# Mutations in a nanobody designed against a Myxococcia CopG domain protein

Target, a ribbon-helix-helix CopG domain-containing protein from Myxococcia: MQIMNAGFEVDLDKEKILVDDHWYDRAELARLLTERLASMDYNIARLSAAVEHLDTTIKSLEEFTVRLTPEVAAQLRQTADKNQLPVGAVIREAVISYLVGAALSKLG

Starting binder, a 122-residue nanobody (VHH): QVQLVESGGGLVQAGGSLRLSCAASGSISSFNAMGWYRQAPGKQRELVAVIGRYGIANYADSVEGRSTISSDNAKNTVYLQLSSLKPEDTAVYYCNAIYYTTGGGLRVTAYWGQGTQVTVSS

Predicted complex (target, then binder):
Amino acid sequence: MQIMNAGFEVDLDKEKILVDDHWYDRAELARLLTERLASMDYNIARLSAAVEHLDTTIKSLEEFTVRLTPEVAAQLRQTADKNQLPVGAVIREAVISYLVGAALSKLG
Amino acid sequence: QVQLVESGGGLVQAGGSLRLSCAASGSISSFNAMGWYRQAPGKQRELVAVIGRYGIANYADSVEGRSTISSDNAKNTVYLQLSSLKPEDTAVYYCNAIYYTTGGGLRVTAYWGQGTQVTVSS
């Protein structure tokens, strides 16, 4: 069940968070928060909550280290460049797709 | 509403090849992954292959080396090429499309086709 009241949607691949129909990374949020504080804008509380949520989400991530052959590593970099993504985003998508795909066979 | 239509099934001789197609249509135009599954009479549905939207594929051991999954994301279509077919490959083959979100926990939605029969004769 997703949280809907202060609910934020996070894009882990690009490390962005959806706020009021716009996707922001951490630097963009920090800059906007600084600008809003200077102007006393009513959106300050919402931007502050978004920064905290993004930081909490990123800190909760677990890291794994894997060594890949040069051929596989090159293919990952090419895929990432073609899609304008970090290599980690491509790896994350592949892992989730496999885990979800395998799980769905057991439900059948 | 999302609708998936499989095609390309049929009767084929052992040792032959077959190309299955699955086209997705409806209100969701982008999926995280698409997959092929099969179910033989009296058996559980099993994964055959799954491909993520960036083109990375995974295969079940039973078809690795004899199958290729590919996608045309512009057409929301996934293909499964099977070769060196055996009578054991006889099954109903199902396509699915997988959408998931993260951020508030992993939420998965899967859309399934009605299936296409593949029969491999000896």
């Amino acid at each position: 069940m997703q949280i809907m009241n202060a609910g934020f949607e996070v894009d882990l691949d690009k490390e962005k968070i959806l706020v009021d129909d716009h996707w922001y990374d951490r630097a963009e949020l920090a800059r906007l928060l600084t600008e809003r504080l200077a102007s006393m804008d009513y959106n300050i509380a919402r931007l502050s909550a978004a920064v905290e949520h993004l930081d909490t989400t990123i800190k909760s991530l677990e890291e794994f280290t894997v060594r890949l052959t040069p051929e596989v590593a090159a293919q990952l970099r090419q895929t990432a460049d073609k899609n304008q993504l970090p290599v980690g985003a491509v790896i994350r998508e592949a892992v989730i797709s496999y885990l979800v795909g395998a799980a769905l066979s057991k439900l059948g | 509403q999302v609708q998936l239509v499989e095609s390309g099934g049929g009767l084929v001789q052992a040792g032959g090849s077959l190309r299955l197609s699955c086209a997705a249509s409806g209100s969701i135009s982008s999926f995280n992954a698409m997959g092929w599954y099969r179910q033989a009479p009296g058996k559980q549905r099993e994964l055959v292959a799954v491909i993520g939207r960036y083109g990375i594929a995974n295969y079940a051991d039973s078809v690795e080396g004899r199958s290729t999954i590919s996608s045309d994301n512009a057409k929301n279509t996934v293909y499964l090429q099977l070769s060196s077919l055996k009578p054991e490959d006889t099954a109903v083959y199902y396509c699915n499309a997988i959408y998931y979100t993260t951020g508030g926990g992993l939420r998965v939605t899967a859309y399934w086709g009605q299936g296409t029969q593949v029969t491999v004769s000896s």

The site lies mainly along the target's C-terminal helix, from Glu93 to Ser105, with nearby Asn83 and Leu85. The binder meets it through CDR2, CDR3 and framework residues. Numbering is sequential along each chain and follows no antibody scheme.

All structures are computed, so every effect on binding is a prediction and not a measurement. Each trial mutates the current lead, initially the starting binder, and is compared with it.

## Trial 1: p.Asn32His and p.Tyr100Val

This pair is predicted to impair binding severely and is dropped. In the current lead, CDR1 Asn32 grazes target Glu93 and Ser97, while CDR3 Tyr100 hydrogen-bonds to target Glu93 and rests against Ile96. Valine has neither tyrosine's reach nor its hydroxyl, but the variant cannot be placed reliably, and either mutation could be responsible.

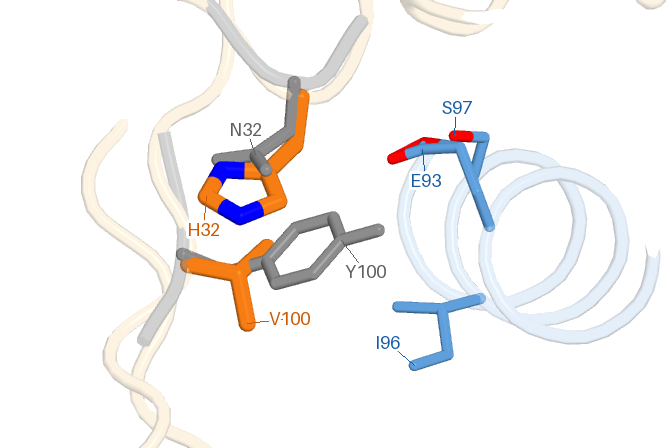
The p.Asn32His and p.Tyr100Val variant is overlaid on the earlier pose near Glu93, Ile96 and Ser97, with old side chains gray, new ones orange and target residues blue. These views use one predicted model apiece and draw its polar contacts as dashes; the description keeps to bonds found in a majority of the models.

## Trial 2: p.Thr102Val

Predicted binding is essentially unchanged, and the current lead stays. CDR3 Thr102 touches target Leu12, whereas the similarly sized but nonpolar valine finds no lasting partner. Elsewhere, binder Ile56 gains contact with target Val90. The Leu12 contact appears dispensable, or its loss is offset.

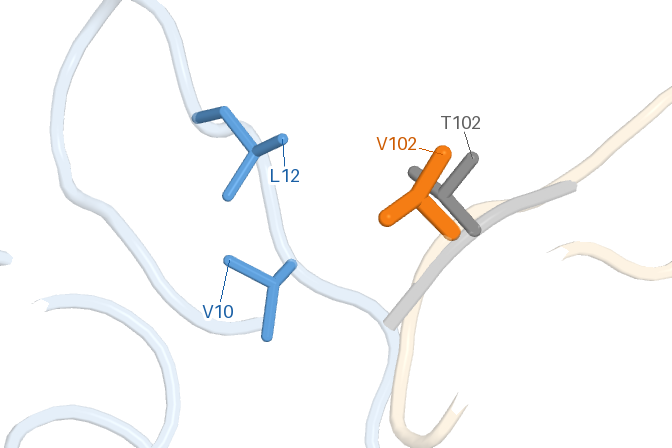
Binder p.Thr102Val is shown with target Val10 and Leu12.

## Trial 3: p.Ala33Gln and p.Asn58Ile

The modelled interaction gets weaker, so neither mutation is kept. CDR1 Ala33 lies at the edge of target Ser97, and CDR2 Asn58 leans on target Tyr98. Glutamine may need more room than alanine's position offers, though without a dependable pose the effects cannot be separated.

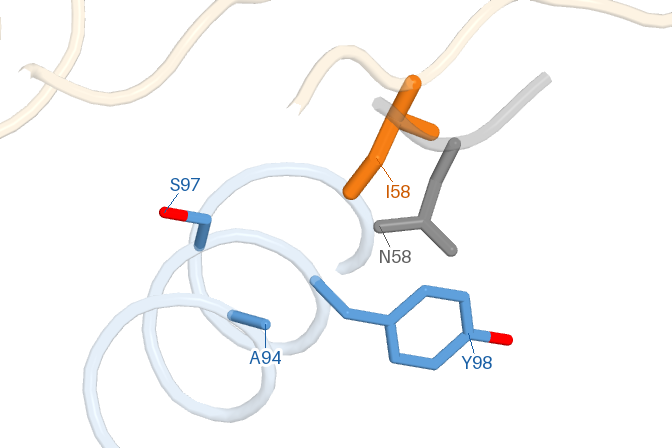
Binder p.Asn58Ile is shown with target Ala94, Ser97 and Tyr98.

## Trial 4: p.Gly52Val, p.Thr101Lys and p.Thr102Asn

These mutations are expected to reduce affinity sharply and are discarded. Beforehand, CDR2 Gly52 skims target Ser97, while CDR3 Thr101 brushes target Glu9 and Thr102 meets Leu12. Valine's branching might fit poorly at the former glycine, and any attraction between lysine and Glu9 brings no evident rescue. The resulting pose is too uncertain to establish a cause.

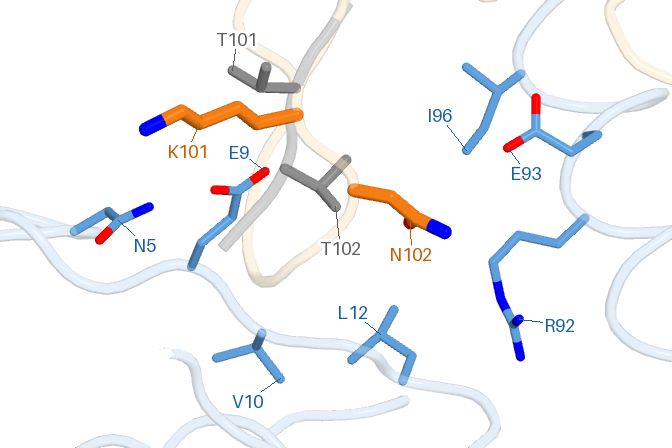
Binder p.Thr101Lys and p.Thr102Asn appear with target residues including Glu9, Val10 and Leu12.

## Trial 5: p.Asn32Asp, p.Tyr100His and p.Arg107Gln

A large loss of affinity is predicted, leaving the current lead in place. Aspartate at binder position 32 would bring negative charge near target Glu93, and the shorter histidine may not reproduce Tyr100's hydrogen bond to that residue. CDR3 Arg107 has no consistent target partner to lose. These remain inferences, since no reliable complex emerges.

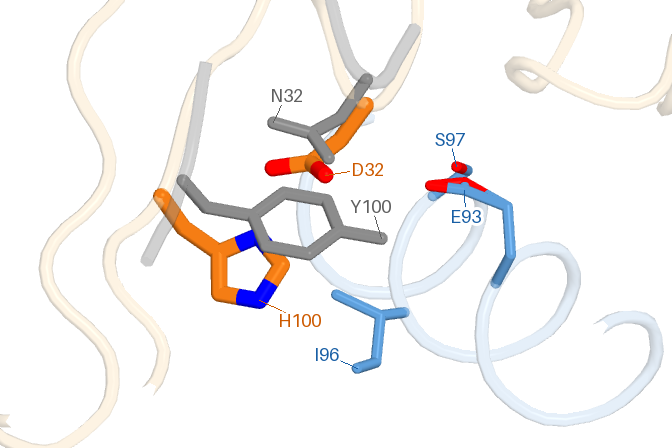
Binder p.Asn32Asp and p.Tyr100His are superimposed on the earlier pose beside target Glu93, Ile96 and Ser97.

## Trial 6: p.Tyr54Trp and p.Tyr100His

The modelled interaction becomes much weaker, and the pair is set aside. CDR2 Tyr54 normally covers target Asn83, Leu85 and Glu93, but the variant's placement is unresolved. Replacement of binder Tyr100 recurs from trials 1 and 5, casting suspicion on it without isolating its effect.

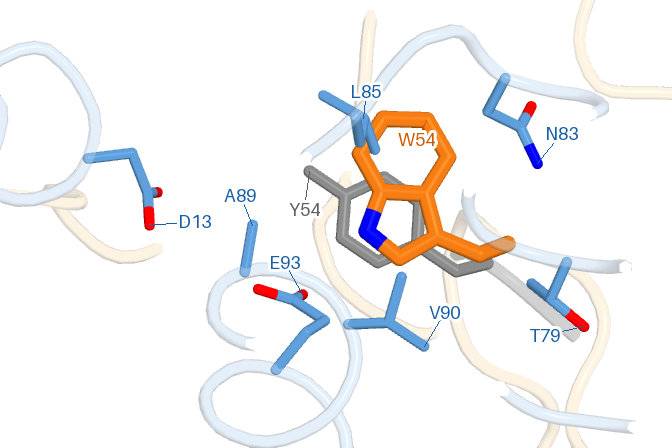
Binder p.Tyr54Trp is shown among target residues including Asn83, Leu85 and Glu93.

## Trial 7: p.Ile98Phe

This mutation is predicted to improve binding, and the variant becomes the current lead. CDR3 Ile98 contacts target Val100 and Leu104. Phenylalanine keeps both and extends to target Ser97 and Gly101. Because glycine has no side chain, it leaves a shallow opening on the helix that a flat ring plausibly fills well.

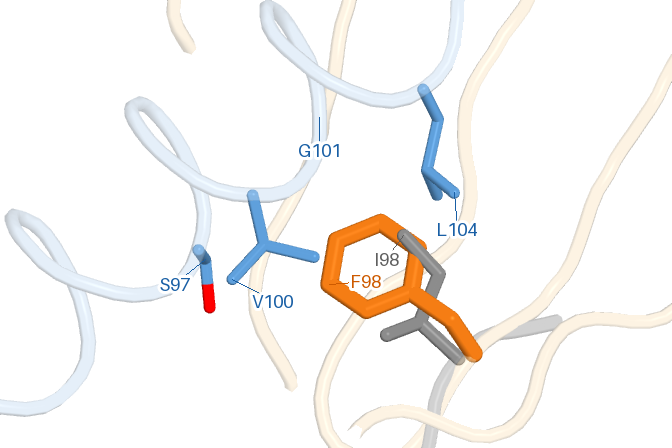
Binder p.Ile98Phe is shown with target Ser97, Val100, Gly101 and Leu104.

## Trial 8: p.Ala33Val, p.Phe98Met and p.Tyr100Phe

Binding is predicted to suffer greatly, and none of these is retained. The mutations enlarge binder Ala33 beside target Ser97, remove the ring over target Gly101, and delete the hydroxyl that binder Tyr100 can offer to target Glu93. Each could be costly, but the model yields no trustworthy arrangement in which to distinguish them.

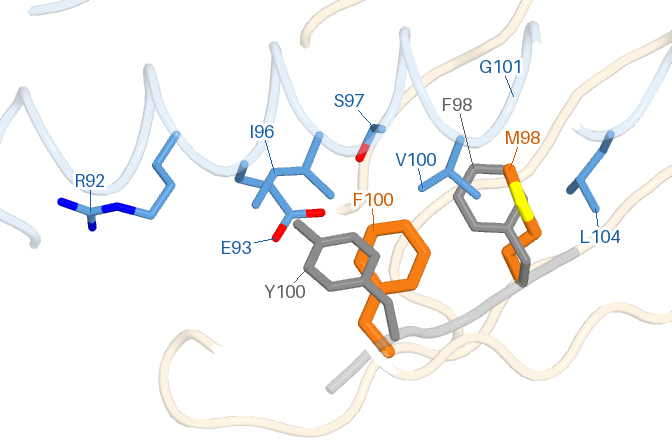
Binder p.Phe98Met and p.Tyr100Phe are overlaid on the earlier pose along target Glu93, Ile96, Ser97, Val100, Gly101 and Leu104.

## Trial 9: p.Asn32Tyr

On its own, this mutation is expected to reduce affinity drastically, so Asn32 stays. In the current lead, this binder asparagine sits against target Glu93 and hydrogen-bonds to it. The tyrosine variant has no well-defined pose. Together with the histidine and aspartate variants, this suggests a need for a compact, neutral hydrogen-bond donor.

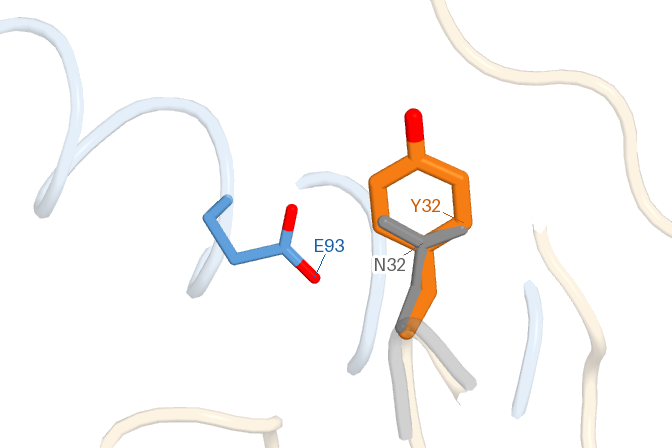
Binder p.Asn32Tyr is superimposed on the earlier pose next to target Glu93.

## Trial 10: p.Ala57Pro, p.Phe98Ile and p.Tyr100Trp

The combination is predicted to impair binding and is not adopted. CDR2 position 57 makes no persistent target contact as either residue. Restoring binder Ile98 gives up target Ser97 and Gly101, and framework Leu47 loses target Ala102. Binder Trp100 spreads across target Glu93, Ile96, Ser97 and Val100 but lacks tyrosine's hydrogen bond to Glu93. Its broader coverage apparently cannot offset the losses.

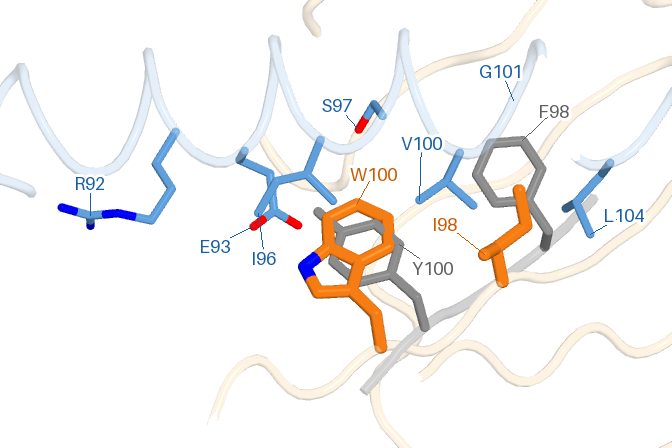
Binder p.Phe98Ile and p.Tyr100Trp are shown with target Glu93, Ile96, Ser97, Val100, Gly101 and Leu104.

## Trial 11: p.Phe98Met

The modelled interaction weakens, and Phe98 remains in the binder. Like isoleucine, methionine reaches target Val100 and Leu104 but misses Ser97 and Gly101. Binder Leu47 again loses target Ala102. Hydrophobicity alone seems insufficient here, and the ring's broad face probably matters.

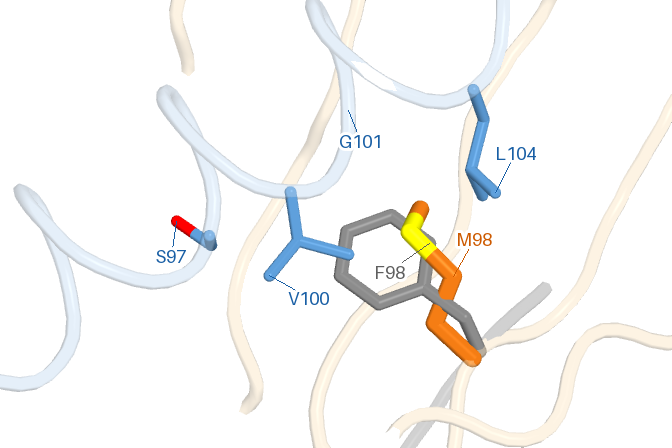
Binder p.Phe98Met appears beside target Ser97, Val100, Gly101 and Leu104.

## Trial 12: p.Ile56Gln

Affinity is expected to fall, so the current lead is unchanged. Both isoleucine and glutamine at this CDR2 position contact target Ala94, so the contacts do not explain the result. A polar amide may simply be a poorer partner for alanine's methyl group.

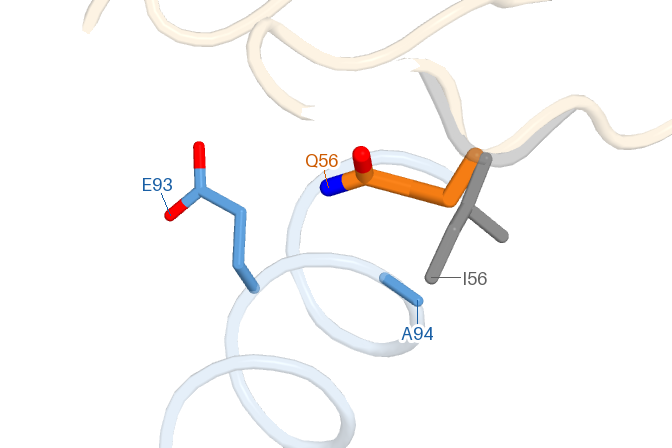
Binder p.Ile56Gln is shown near target Glu93 and Ala94, with the old binder laid onto the new pose.

## Trial 13: p.Val50Gly and p.Val108Gln

These mutations are predicted to impair binding heavily and are left behind. CDR2 Val50 rests against target Tyr98, and CDR3 Val108 against target Val100. Glycine removes one nonpolar side chain and glutamine makes the other polar. Lost hydrophobic packing is a reasonable inference, although the variant's position on the target is uncertain.

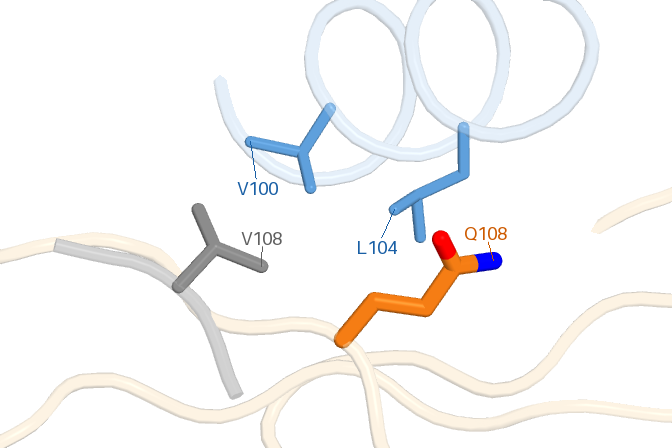
Binder p.Val108Gln is overlaid on the earlier pose beside target Val100 and Leu104.

## Trial 14: p.Gly52Asn and p.Asn58Leu

The modelled interaction gets stronger, and both mutations enter the current lead. Binder Leu58 keeps asparagine's contact with target Tyr98 and adds Ala94, both suitable partners for a nonpolar side chain. Binder Asn52 only grazes target Glu93, Ala94 and Ser97. Elsewhere, binder Val50 gains target Ser97, binder Ile56 reaches target Thr79, and binder Tyr100 hydrogen-bonds to Ser97, while framework Tyr37 loses target Leu104.

Neither mutation can be credited alone. The contrast with isoleucine at position 58 in trial 3 could reflect side-chain shape or the accompanying mutations.

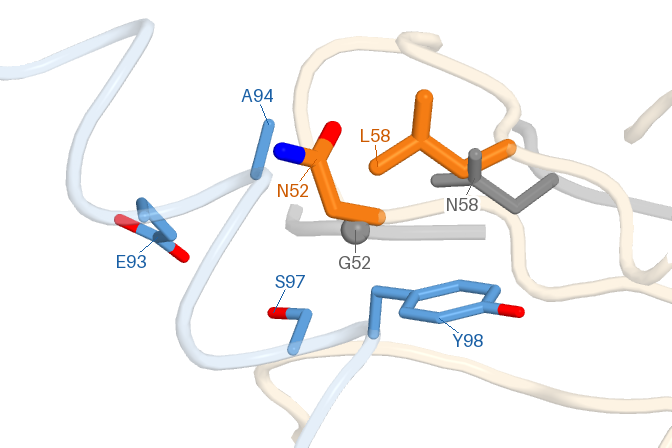
Binder p.Gly52Asn and p.Asn58Leu are shown with target Glu93, Ala94, Ser97 and Tyr98.

## Trial 15: p.Asn52Asp, p.Tyr54Trp and p.Phe98Tyr

This set is expected to enhance affinity and is carried forward. Binder Tyr98 preserves phenylalanine's contacts and adds hydrogen bonds to the target backbone at Ser97 and Gly101. Binder Trp54 still covers target Asn83, Leu85 and Glu93, now with a hydrogen bond to Glu93. Binder Asp52 remains peripheral, lightly touching target Val90 as well. Binder Val50 gains target Tyr98, and binder Tyr100 settles against target Ser97 and bonds to the Glu93 backbone.

Adding hydrogen bonds while keeping ring contacts may explain the gain, though no mutation is isolated. Tryptophan's presence here also suggests that p.Tyr100His was the liability in trial 6.

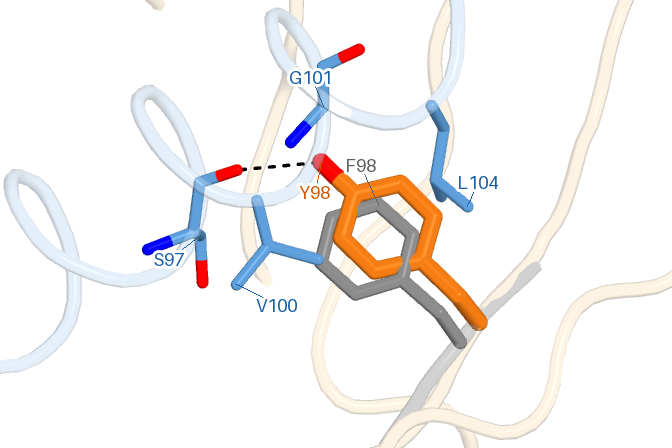
Binder p.Phe98Tyr is shown with target Ser97, Val100, Gly101 and Leu104.

## Trial 16: p.Trp54Ile

Isoleucine is predicted to impair binding, so the binder keeps Trp54. The smaller side chain touches target Leu85 and Val90 but gives up Asn83 and Glu93, including the hydrogen bond. Binder Ile56 also loses target Gln75, and binder Tyr100 its bond to the Glu93 backbone. This partly polar patch seems to suit a large ring with a hydrogen-bond donor.

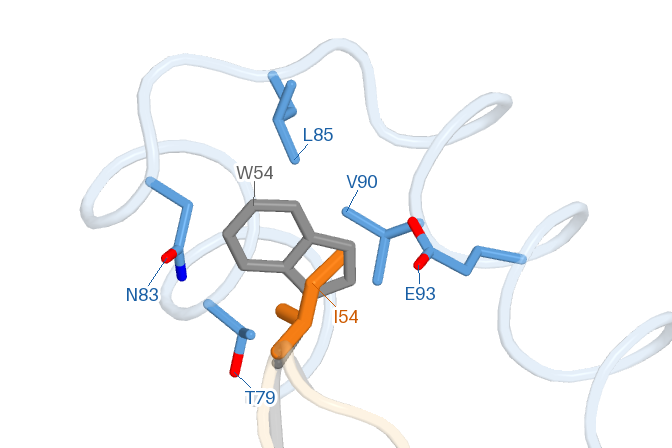
Binder p.Trp54Ile appears with target Thr79, Asn83, Leu85, Val90 and Glu93.

## The final design

The best design overall comes from trial 15 and carries p.Gly52Asp, p.Tyr54Trp, p.Asn58Leu and p.Ile98Tyr relative to the start. It is predicted to bind far more strongly than the starting binder, with moderate confidence in the modelled interface.

Final sequence: QVQLVESGGGLVQAGGSLRLSCAASGSISSFNAMGWYRQAPGKQRELVAVIDRWGIALYADSVEGRSTISSDNAKNTVYLQLSSLKPEDTAVYYCNAYYYTTGGGLRVTAYWGQGTQVTVSS

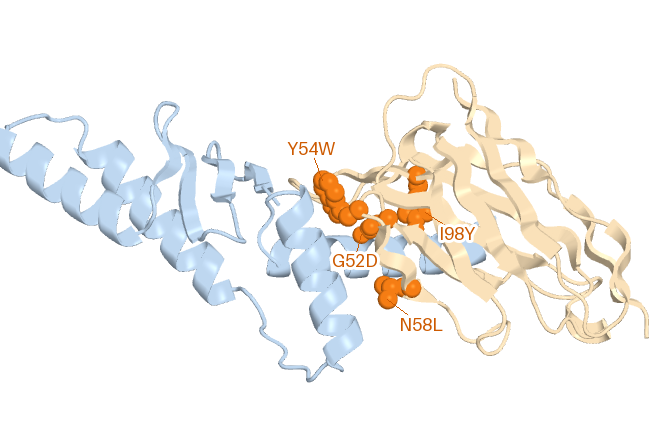
The whole final complex shows the target in pale blue, the binder in pale orange and side chains that differ from the start as orange spheres.

## What the target wants from a binder

The predictions favor aromatic rings along the target helix. Binder position 98 prefers a ring over target Ser97, Val100, Gly101 and Leu104, with the final tyrosine also bonding to the backbone. Framework Tyr37 likewise bonds to the Gly101 backbone. Tyrosine is favored at binder position 100, beside target Ile96 and Ser97, although its replacements were tested only in combination.

Target Glu93 is the polar center, modelled with hydrogen bonds from binder Asn32, Trp54 and Tyr100 and a salt bridge from Arg53. Around it, the predictions favor nonpolar side chains: binder Ile56 against target Val90 and Ala94, Leu47, Val50 and Leu58 against target Tyr98, and Val108 against target Val100 and Leu104.

The predictions argue most directly against a bulky ring at binder position 32, an aliphatic residue at 54 or 98, and glutamine at 56. With less certainty, they discourage enlarging Ala33, replacing Tyr100, or giving up the nonpolar side chains at 50 and 108.